# A minibinder for Required for excision 1-B domain-containing protein

Our target is the Required for excision 1-B domain-containing protein from Scleractinia.

Target sequence: MSHKELIKQFFTLQEERVKTYRTFDSGFKEYLESAPDYDFPSYRQLVHDITQKFNKISSDVITIETNFREAGHTSIAELIRRIQLKEKEKLELTAQFQIAQQNSASDPSNESKADETTAVKLSLQKLVDLIVELLEELKYEAEDILLEDT

Starting binder: MSKREKKQKEAEEIMEEIFEIVDKIIEEAKENGESSKEKREMIRKAVKILLFLPFWIIFFFFE

In silico complex, binder last:
């Protein structure tokens, strides 16, 4: 696979990651909405499926990073690594956000739990902004590769 | 088996182990005939474990 195709594959994998987050969020909201008869079996299957998707995406990104590092494209490889580390951080913060949503759903009149949900959401938004900045930096570093005729 | 294939197999095994833990928590909640509140708290514990599963599996690859 050419370096141009690897860069395009990386951005396709990032799009798949966004879709996987949406599936995770939607499935969790459906789980919370199934109260009081919580549909745990459906949620369990969802988590299994999205975890396999996140695992596959991360594994494929690591392969792309290794390819660029071995080819001497160290700046590109380093940016991909930084994005991967931030995406790992995003998974943790996503779990924390969903826990806050669950706590708020259990106690809907509790303003403190609602405020915590808002605070975690803001932290998650800041992390997403940082990931977008790294993705733009990667596009800049890969500009010549993306413009190649291959 | 390649290094990548070995890590993927290990991740699958860890995921199966975590699901076994979750399934035991759910079975315990059903079998003990606990109060509605106690049953809900056990299920919430299982949900919290599952919320972190993607993070734990991905973290394994960054070792």
């Amino acid at each position: 696979m050419s370096h141009k195709e690897l860069i395009k594959q990386f951005f396709t994998l990032q799009e798949e990651r966004v879709k996987t987050y949406r599936t995770f969020d939607s499935g969790f909201k459906e789980y919370l909405e199934s109260a009081p008869d919580y549909d745990f079996p459906s949620y369990r299957q969802l988590v299994h499926d999205i975890t396999q998707k996140f695992n596959k995406i991360s594994s494929d990104v690591i392969t792309i990073e290794t390819n660029f590092r071995e080819a001497g494209h160290t700046s590109i490889a380093e940016l991909i690594r930084r994005i991967q580390l931030k995406e790992k951080e995003k998974l943790e913060l996503t779990a924390q956000f969903q826990i806050a949503q669950q706590n708020s759903a259990s106690d809907p009149s509790n303003e403190s739990k609602a405020d915590e949900t808002t605070a975690v959401k803001l932290s998650l938004q800041k992390l997403v902004d940082l990931i977008v900045e790294l993705l733009e930096e990667l596009k800049y570093e890969a500009e010549d590769i993306l413009l190649e005729d291959t | 088996m390649s290094k990548r294939e070995k890590k993927q197999k290990e991740a699958e095994e860890i995921m199966e182990e975590i699901f076994e833990i979750v399934d035991k928590i759910i079975e315990e909640a059903k079998e003990n005939g606990e109060s509605s509140k106690e049953k809900r708290e056990m299920i919430r514990k299982a949900v919290k474990i599952l919320l972190f599963l993607p993070f734990w599996i991905i973290f394994f690859f960054f070792e």

Every structure and outcome we discuss is a computed prediction, with no laboratory measurement behind it.

## The binder's two helices

Where R4K/F19H/L53F/I57V is made, this binder's predicted affinity falls sharply. In the starting design, our baseline, binder R4 hydrogen-bonds to target S59 and T63, F19 rests against target R44 and H48, and L53 and I57 meet target T51. The variant has no reliable placement on the target, so we cannot trace the loss to one mutation.

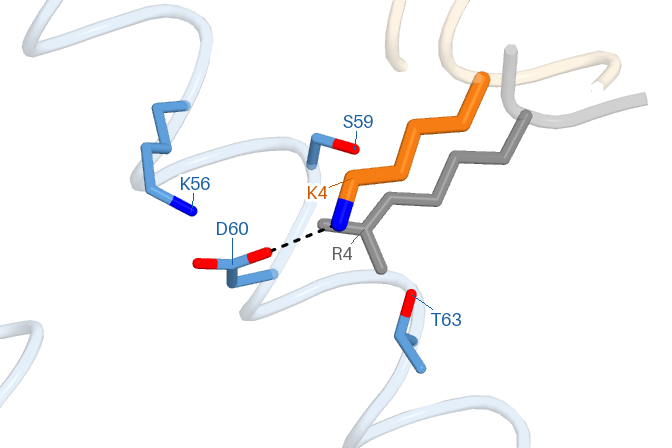
R4K near target S59 and T63, with the old side chain in gray, the new one in orange and target residues in blue. Here and below, any dashes link polar atoms that lie close in one sampled model; a bond that most other predictions lack is treated as absent in the text.

If K48T/F52L/L53E/F55L is made, binding is likely to be much poorer. The smaller leucines reach less of the target: L52 gives up target A95, and L55 gives up target K88 and E92. Binder E53 loses the leucine's hold on target V47 and T51. Together, these mutations probably strip too much hydrophobic surface from helix 2.

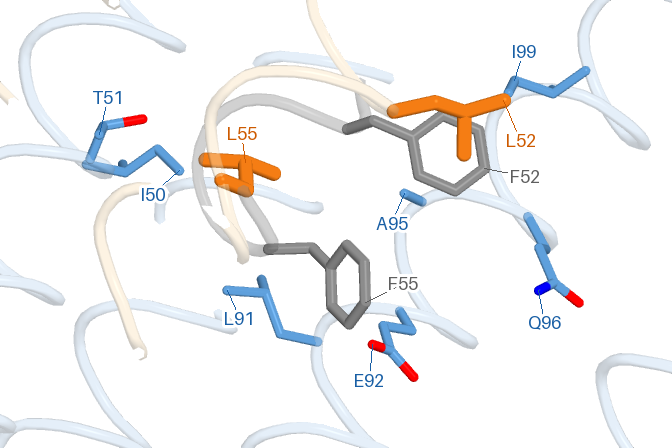
F55L and F52L beside target L91, E92, A95 and I99.

For Q8T/A46Y, the predicted verdict is a large setback. Binder Q8 only grazes target N55, while A46 sits against target F40. Tyrosine may be too bulky for a space that suits alanine, but with two mutations and no dependable pose, that remains a guess.

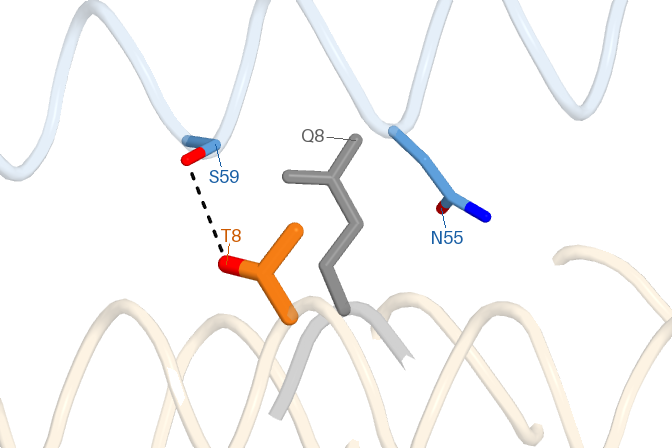
Q8T beside target N55 and S59.

The modelled outcome of Q8K/V22A/R44E/F61Y is a less stable complex. Binder E44 trades arginine's hydrogen bond to target N103 for bonds to target Y38, Q102 and S106. Meanwhile, A22 scarcely reaches target F40, and Y61 leaves target N55. The lost packing may outweigh the new hydrogen bonds.

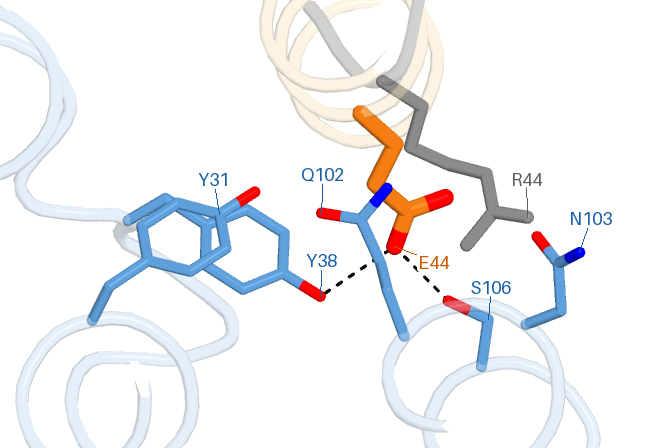
Binder R44E among target Y38, Q102, N103 and S106.

## Along helix 2 and across to helix 1

Where P54A/F59E is made, computed affinity drops steeply. Binder P54 nestles among target F24, I50, F54 and L91, and F59 lies against target K88. Alanine would fill less of that hydrophobic pocket than the proline ring does. The variant's placement is uncertain, though, and we cannot separate the two mutations.

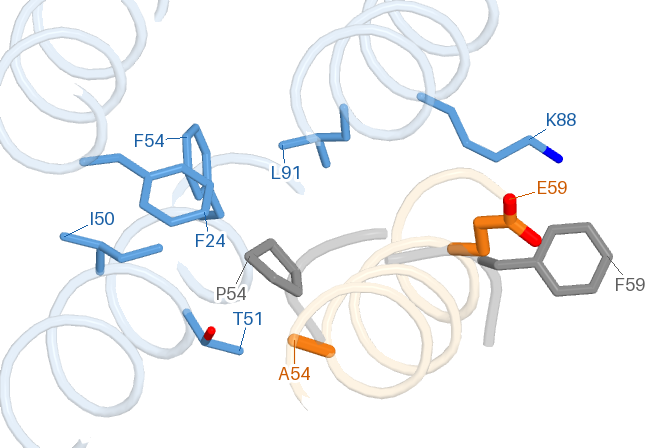
P54A and F59E laid onto the baseline pose, near target F24, I50, F54, K88 and L91.

If we make R44K/V47I/K48M/L53G, binding is expected to be far weaker. Binder I47 extends to target Y43 and Q102, but K44 loses the hydrogen bond to target N103, and M48 only brushes target I99. Glycine at 53 removes the side chain that meets target V47 and T51, and it may also loosen the helix.

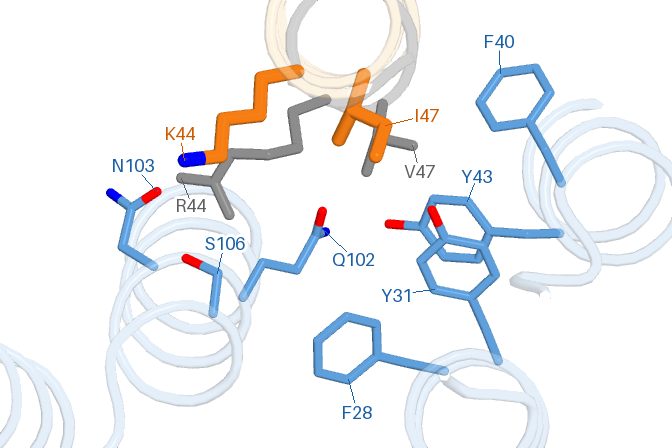
Binder V47I and R44K near target Y31, F40, Y43, Q102 and N103.

In summary, R44S/F52K is a major predicted setback. The short binder S44 hardly reaches target Q102 and makes no bond to target N103. Binder F52 covers target A95 and I99, whereas K52 finds no lasting partner. A charged amine is plausibly a poor match for that nonpolar patch.

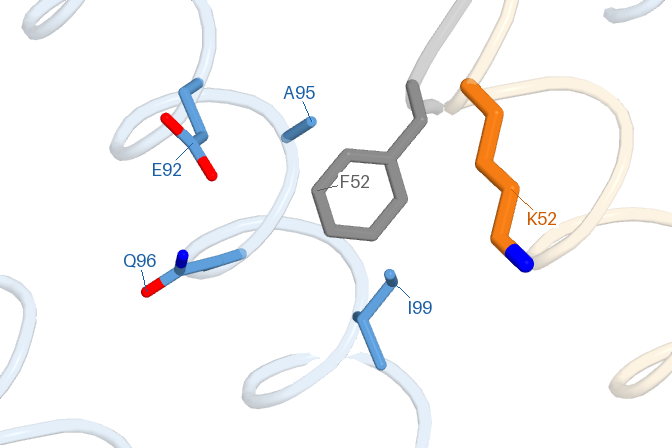
F52K near target A95, Q96 and I99.

R4G/A11E/F19L/L50V is predicted to destabilize the complex severely. In the baseline, binder L50 fits among target F40, Y43, R44 and V47, with F19 alongside on target R44 and H48. Shrinking both could leave gaps, while G4 has no side chain to bond with and E11 adds charge near target N55. No trustworthy pose emerges to test these ideas.

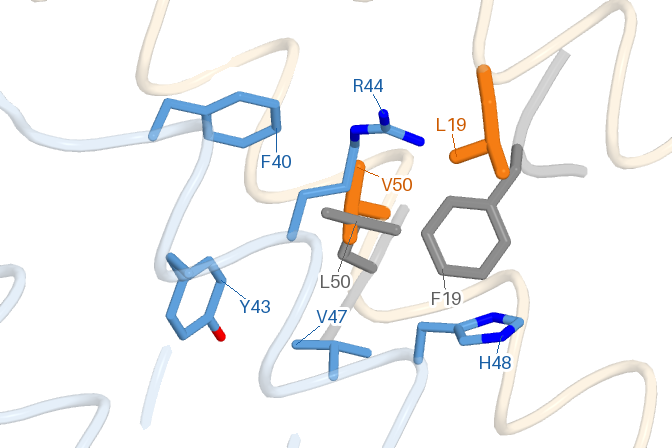
L50V and F19L beside target F40, Y43, R44, V47 and H48.

## The binder's termini and the central pocket

Where R4L/F59D is made, predicted affinity climbs. Binder L4 gives up the hydrogen bonds to target S59 and T63 and simply leans on S59. Binder D59 stays against target K88 and adds a salt bridge to it, and the unchanged Q8 gains a hydrogen bond to target S59. The charge pairing is an appealing explanation, although neither mutation is tested alone. We carry both forward as the new baseline.

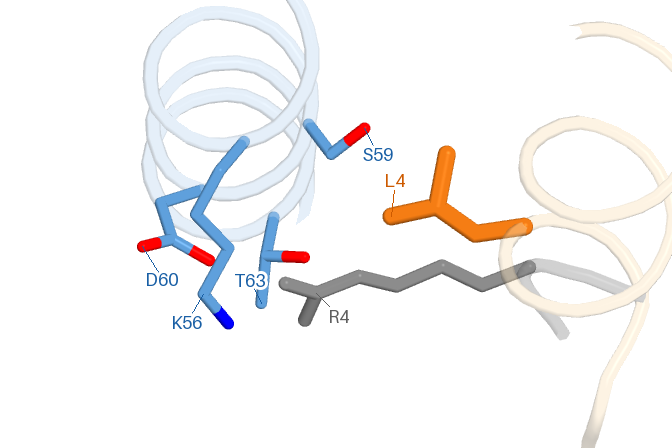
R4L beside target S59 and T63.

If E12K/P54S is added, binding is likely to be much worse. Binder E12 has no stable target contact, whereas P54 sits against target F24, I50 and F54. The variant cannot be placed with confidence. We might suspect serine's hydroxyl in a nonpolar pocket, without ruling out the charge reversal at 12.

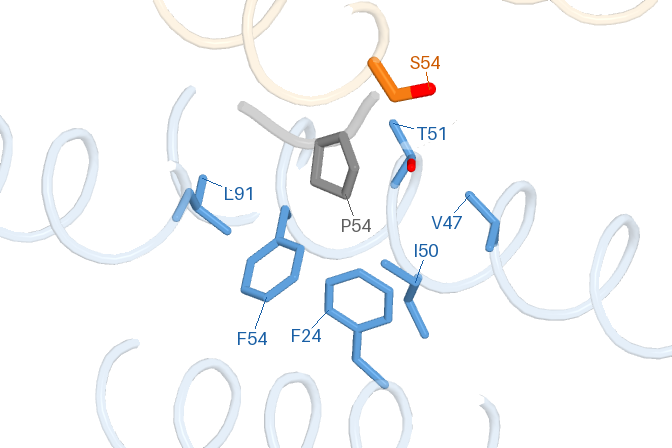
P54S laid onto the baseline pose, among target F24, I50, F54 and L91.

For Q8L/I26V/F52K/F55A, the prediction is a substantial setback, with no reliable pose. Leucine cannot reproduce binder Q8's hydrogen bond to target S59, and valine offers target F40 less surface than I26 does. We also remove the rings of binder F52 and F55, which line the target helix from K88 to I99. Any of these losses could contribute.

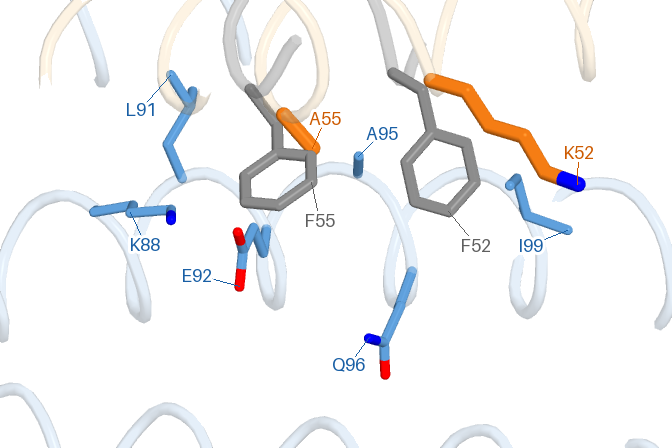
F52K and F55A along target K88, L91, E92, A95 and I99.

The computed outcome of M15Q/I43K/F61I/F62I is a more stable complex. Binder I62 lets go of target L85 and K88, keeps Q84 and gains a backbone hydrogen bond with target R81. Binder I61 stays on target N55, which now also hydrogen-bonds to binder Q8 and touches binder I58. Binder Q15 retains only target T51, and K43 remains peripheral. Perhaps the smaller isoleucines let the helix end settle better, but the credit belongs to the group, and all four mutations join the baseline.

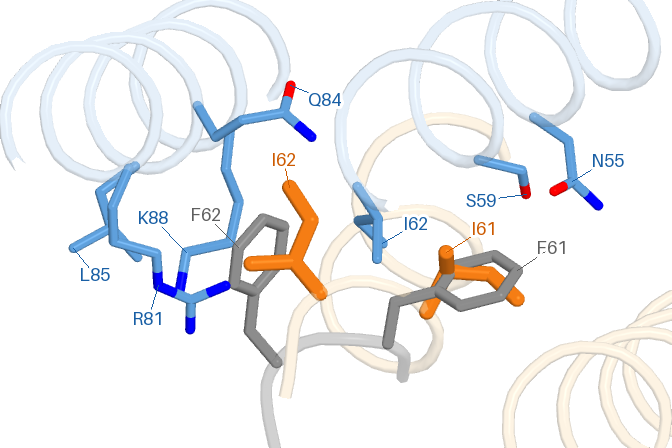
F62I and F61I near target N55, R81, Q84, L85 and K88.

## Around target H48 and I99

Where Q15H/F19Q/L51K/L53I is made, modelled affinity plunges. Consider binder L51, which is surrounded by target F24, F28, A95, Q98 and I99. Burying a lysine there would probably be costly, and F19Q also takes a ring away from target R44 and H48. With the variant's pose unresolved, we cannot divide the blame.

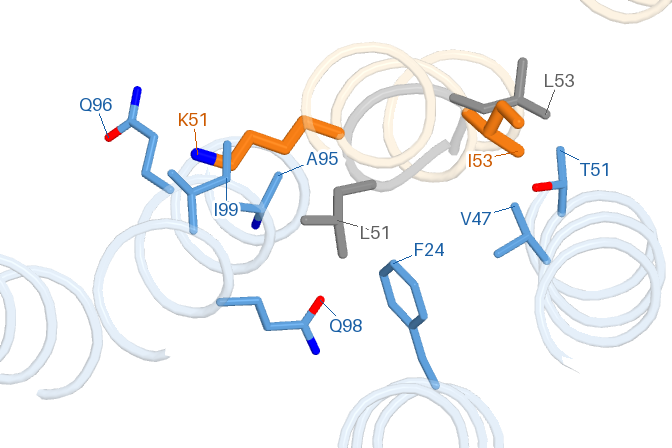
L51K and L53I laid onto the baseline pose, near target F24, V47, A95 and I99.

If F19Y/F52H is made, binding is likely to be comparable. Binder Y19 preserves the packing against target R44 and H48 and adds a hydrogen bond to H48. Binder H52 holds target A95 but loses Q96 and I99. A gain and a loss may be cancelling, and we keep the baseline as it is.

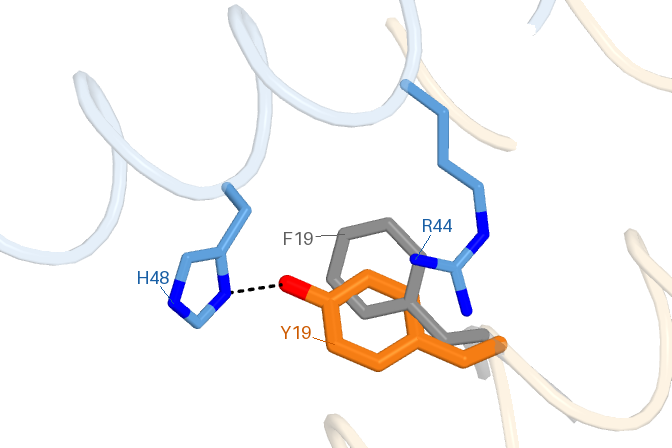
F19Y against target R44 and H48.

In summary, E16D/K48E is predicted to be a neutral change. Neither acid at binder position 16 has a steady target partner, and E48 lies against target I99 just as lysine does. That suggests the contact uses the side chain's carbon stem, whichever charge is at its tip. Neither mutation is carried forward.

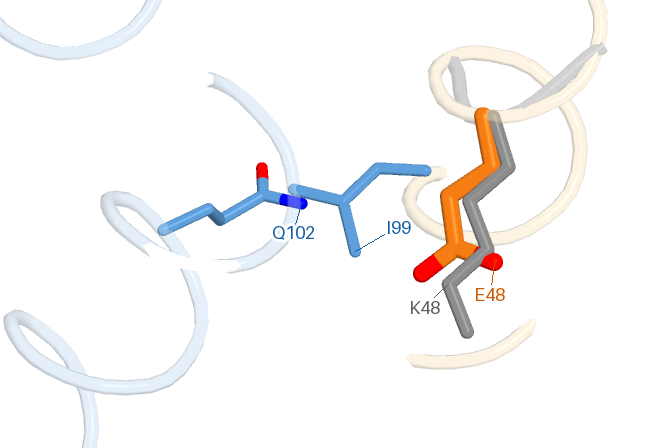
K48E beside target I99 and Q102.

## From target F40 to N55

I26V/P54S is computed to destabilize the complex greatly. Binder V26 still meets target F40, but S54 loses the pocket of target F24, I50, F54 and L91, and only skims target V47 and T51. Nearby, binder L51 loses target F28 and Q98. Proline therefore seems to seat this stretch of helix, although it is never changed alone.

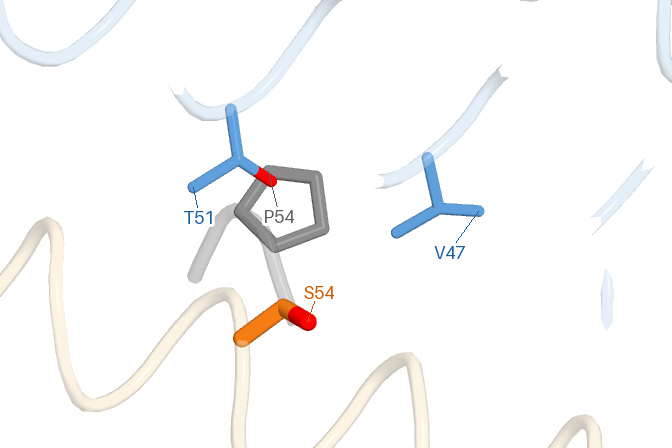
P54S near target V47 and T51, with the old binder laid onto the new pose.

Where Q8K/A46F/I57K/I61Q is made, expected affinity falls a long way. Binder Q8, I57 and I61 all converge on target N55, and all change at once. No convincing pose results, so the cause is open. Still, A46F echoes A46Y, again suggesting too little room for a ring beside target F40.

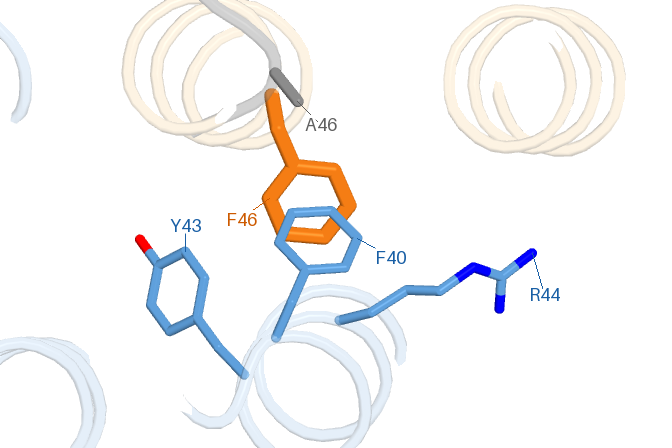
A46F laid onto the baseline pose, beside target F40, Y43 and R44.

If Q15L/F55A/I57L/I58N is made, binding is likely to be poorer. Binder L15 gains target H48 and Q52, but A55 loses target K88, and L57 loses target N55. Binder N58 hydrogen-bonds to target S58 while surrendering target F54 and N55. The new contacts apparently fail to repay the packing lost along helix 2, and the baseline stands.

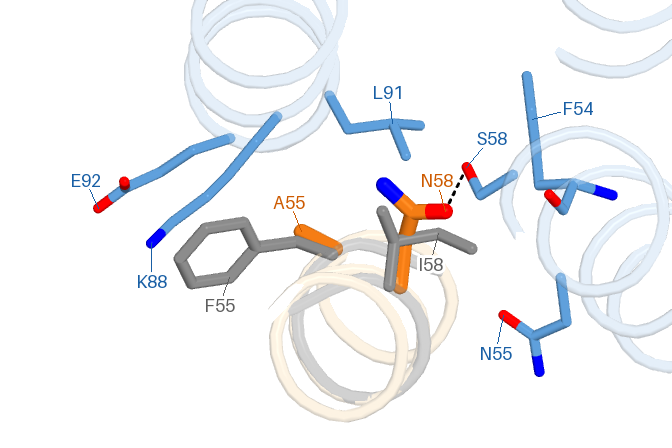
I58N and F55A near target F54, N55, S58, K88 and L91.

## The whole interface

Our best design carries R4L/M15Q/I43K/F59D/F61I/F62I. It is predicted to bind far better than the starting binder, and its interface is modelled with confidence.

Final binder: MSKLEKKQKEAEEIQEEIFEIVDKIIEEAKENGESSKEKREMKRKAVKILLFLPFWIIDFIIE

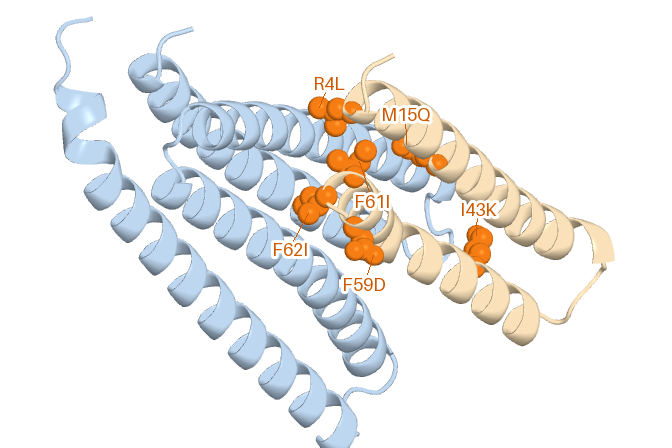
The final complex, with the target in pale blue, the binder in pale orange and side chains that differ from the start as orange spheres.

So what does this target want? The predictions favor a hydrophobic face on binder helix 2. Its center is L50 against target Y43 and V47, L51 against target F24 and F28, and the compact P54 against target I50 and F54. Binder F52, L53, F55, I57 and I58 extend that face. At one end, binder V22, I26, V47 and a small A46 gather around target F40.

At the edges, the favored design pairs binder D59 with target K88 and binder D23 with target R44. Binder Q8 hydrogen-bonds to target N55 and S59, and binder R44 to target N103 and S106. Leucine at binder position 4 and isoleucines at 61 and 62 suit the termini. Position 19 appears to accept phenylalanine or tyrosine, and position 48 either charge.

Because the mutations come in groups, advice on single positions is inference. With that caution, the predictions argue against large rings at binder position 46, lysine at 51 or 52, replacing P54 with alanine or serine, and trading away helix 2's hydrophobic packing for an extra hydrogen bond.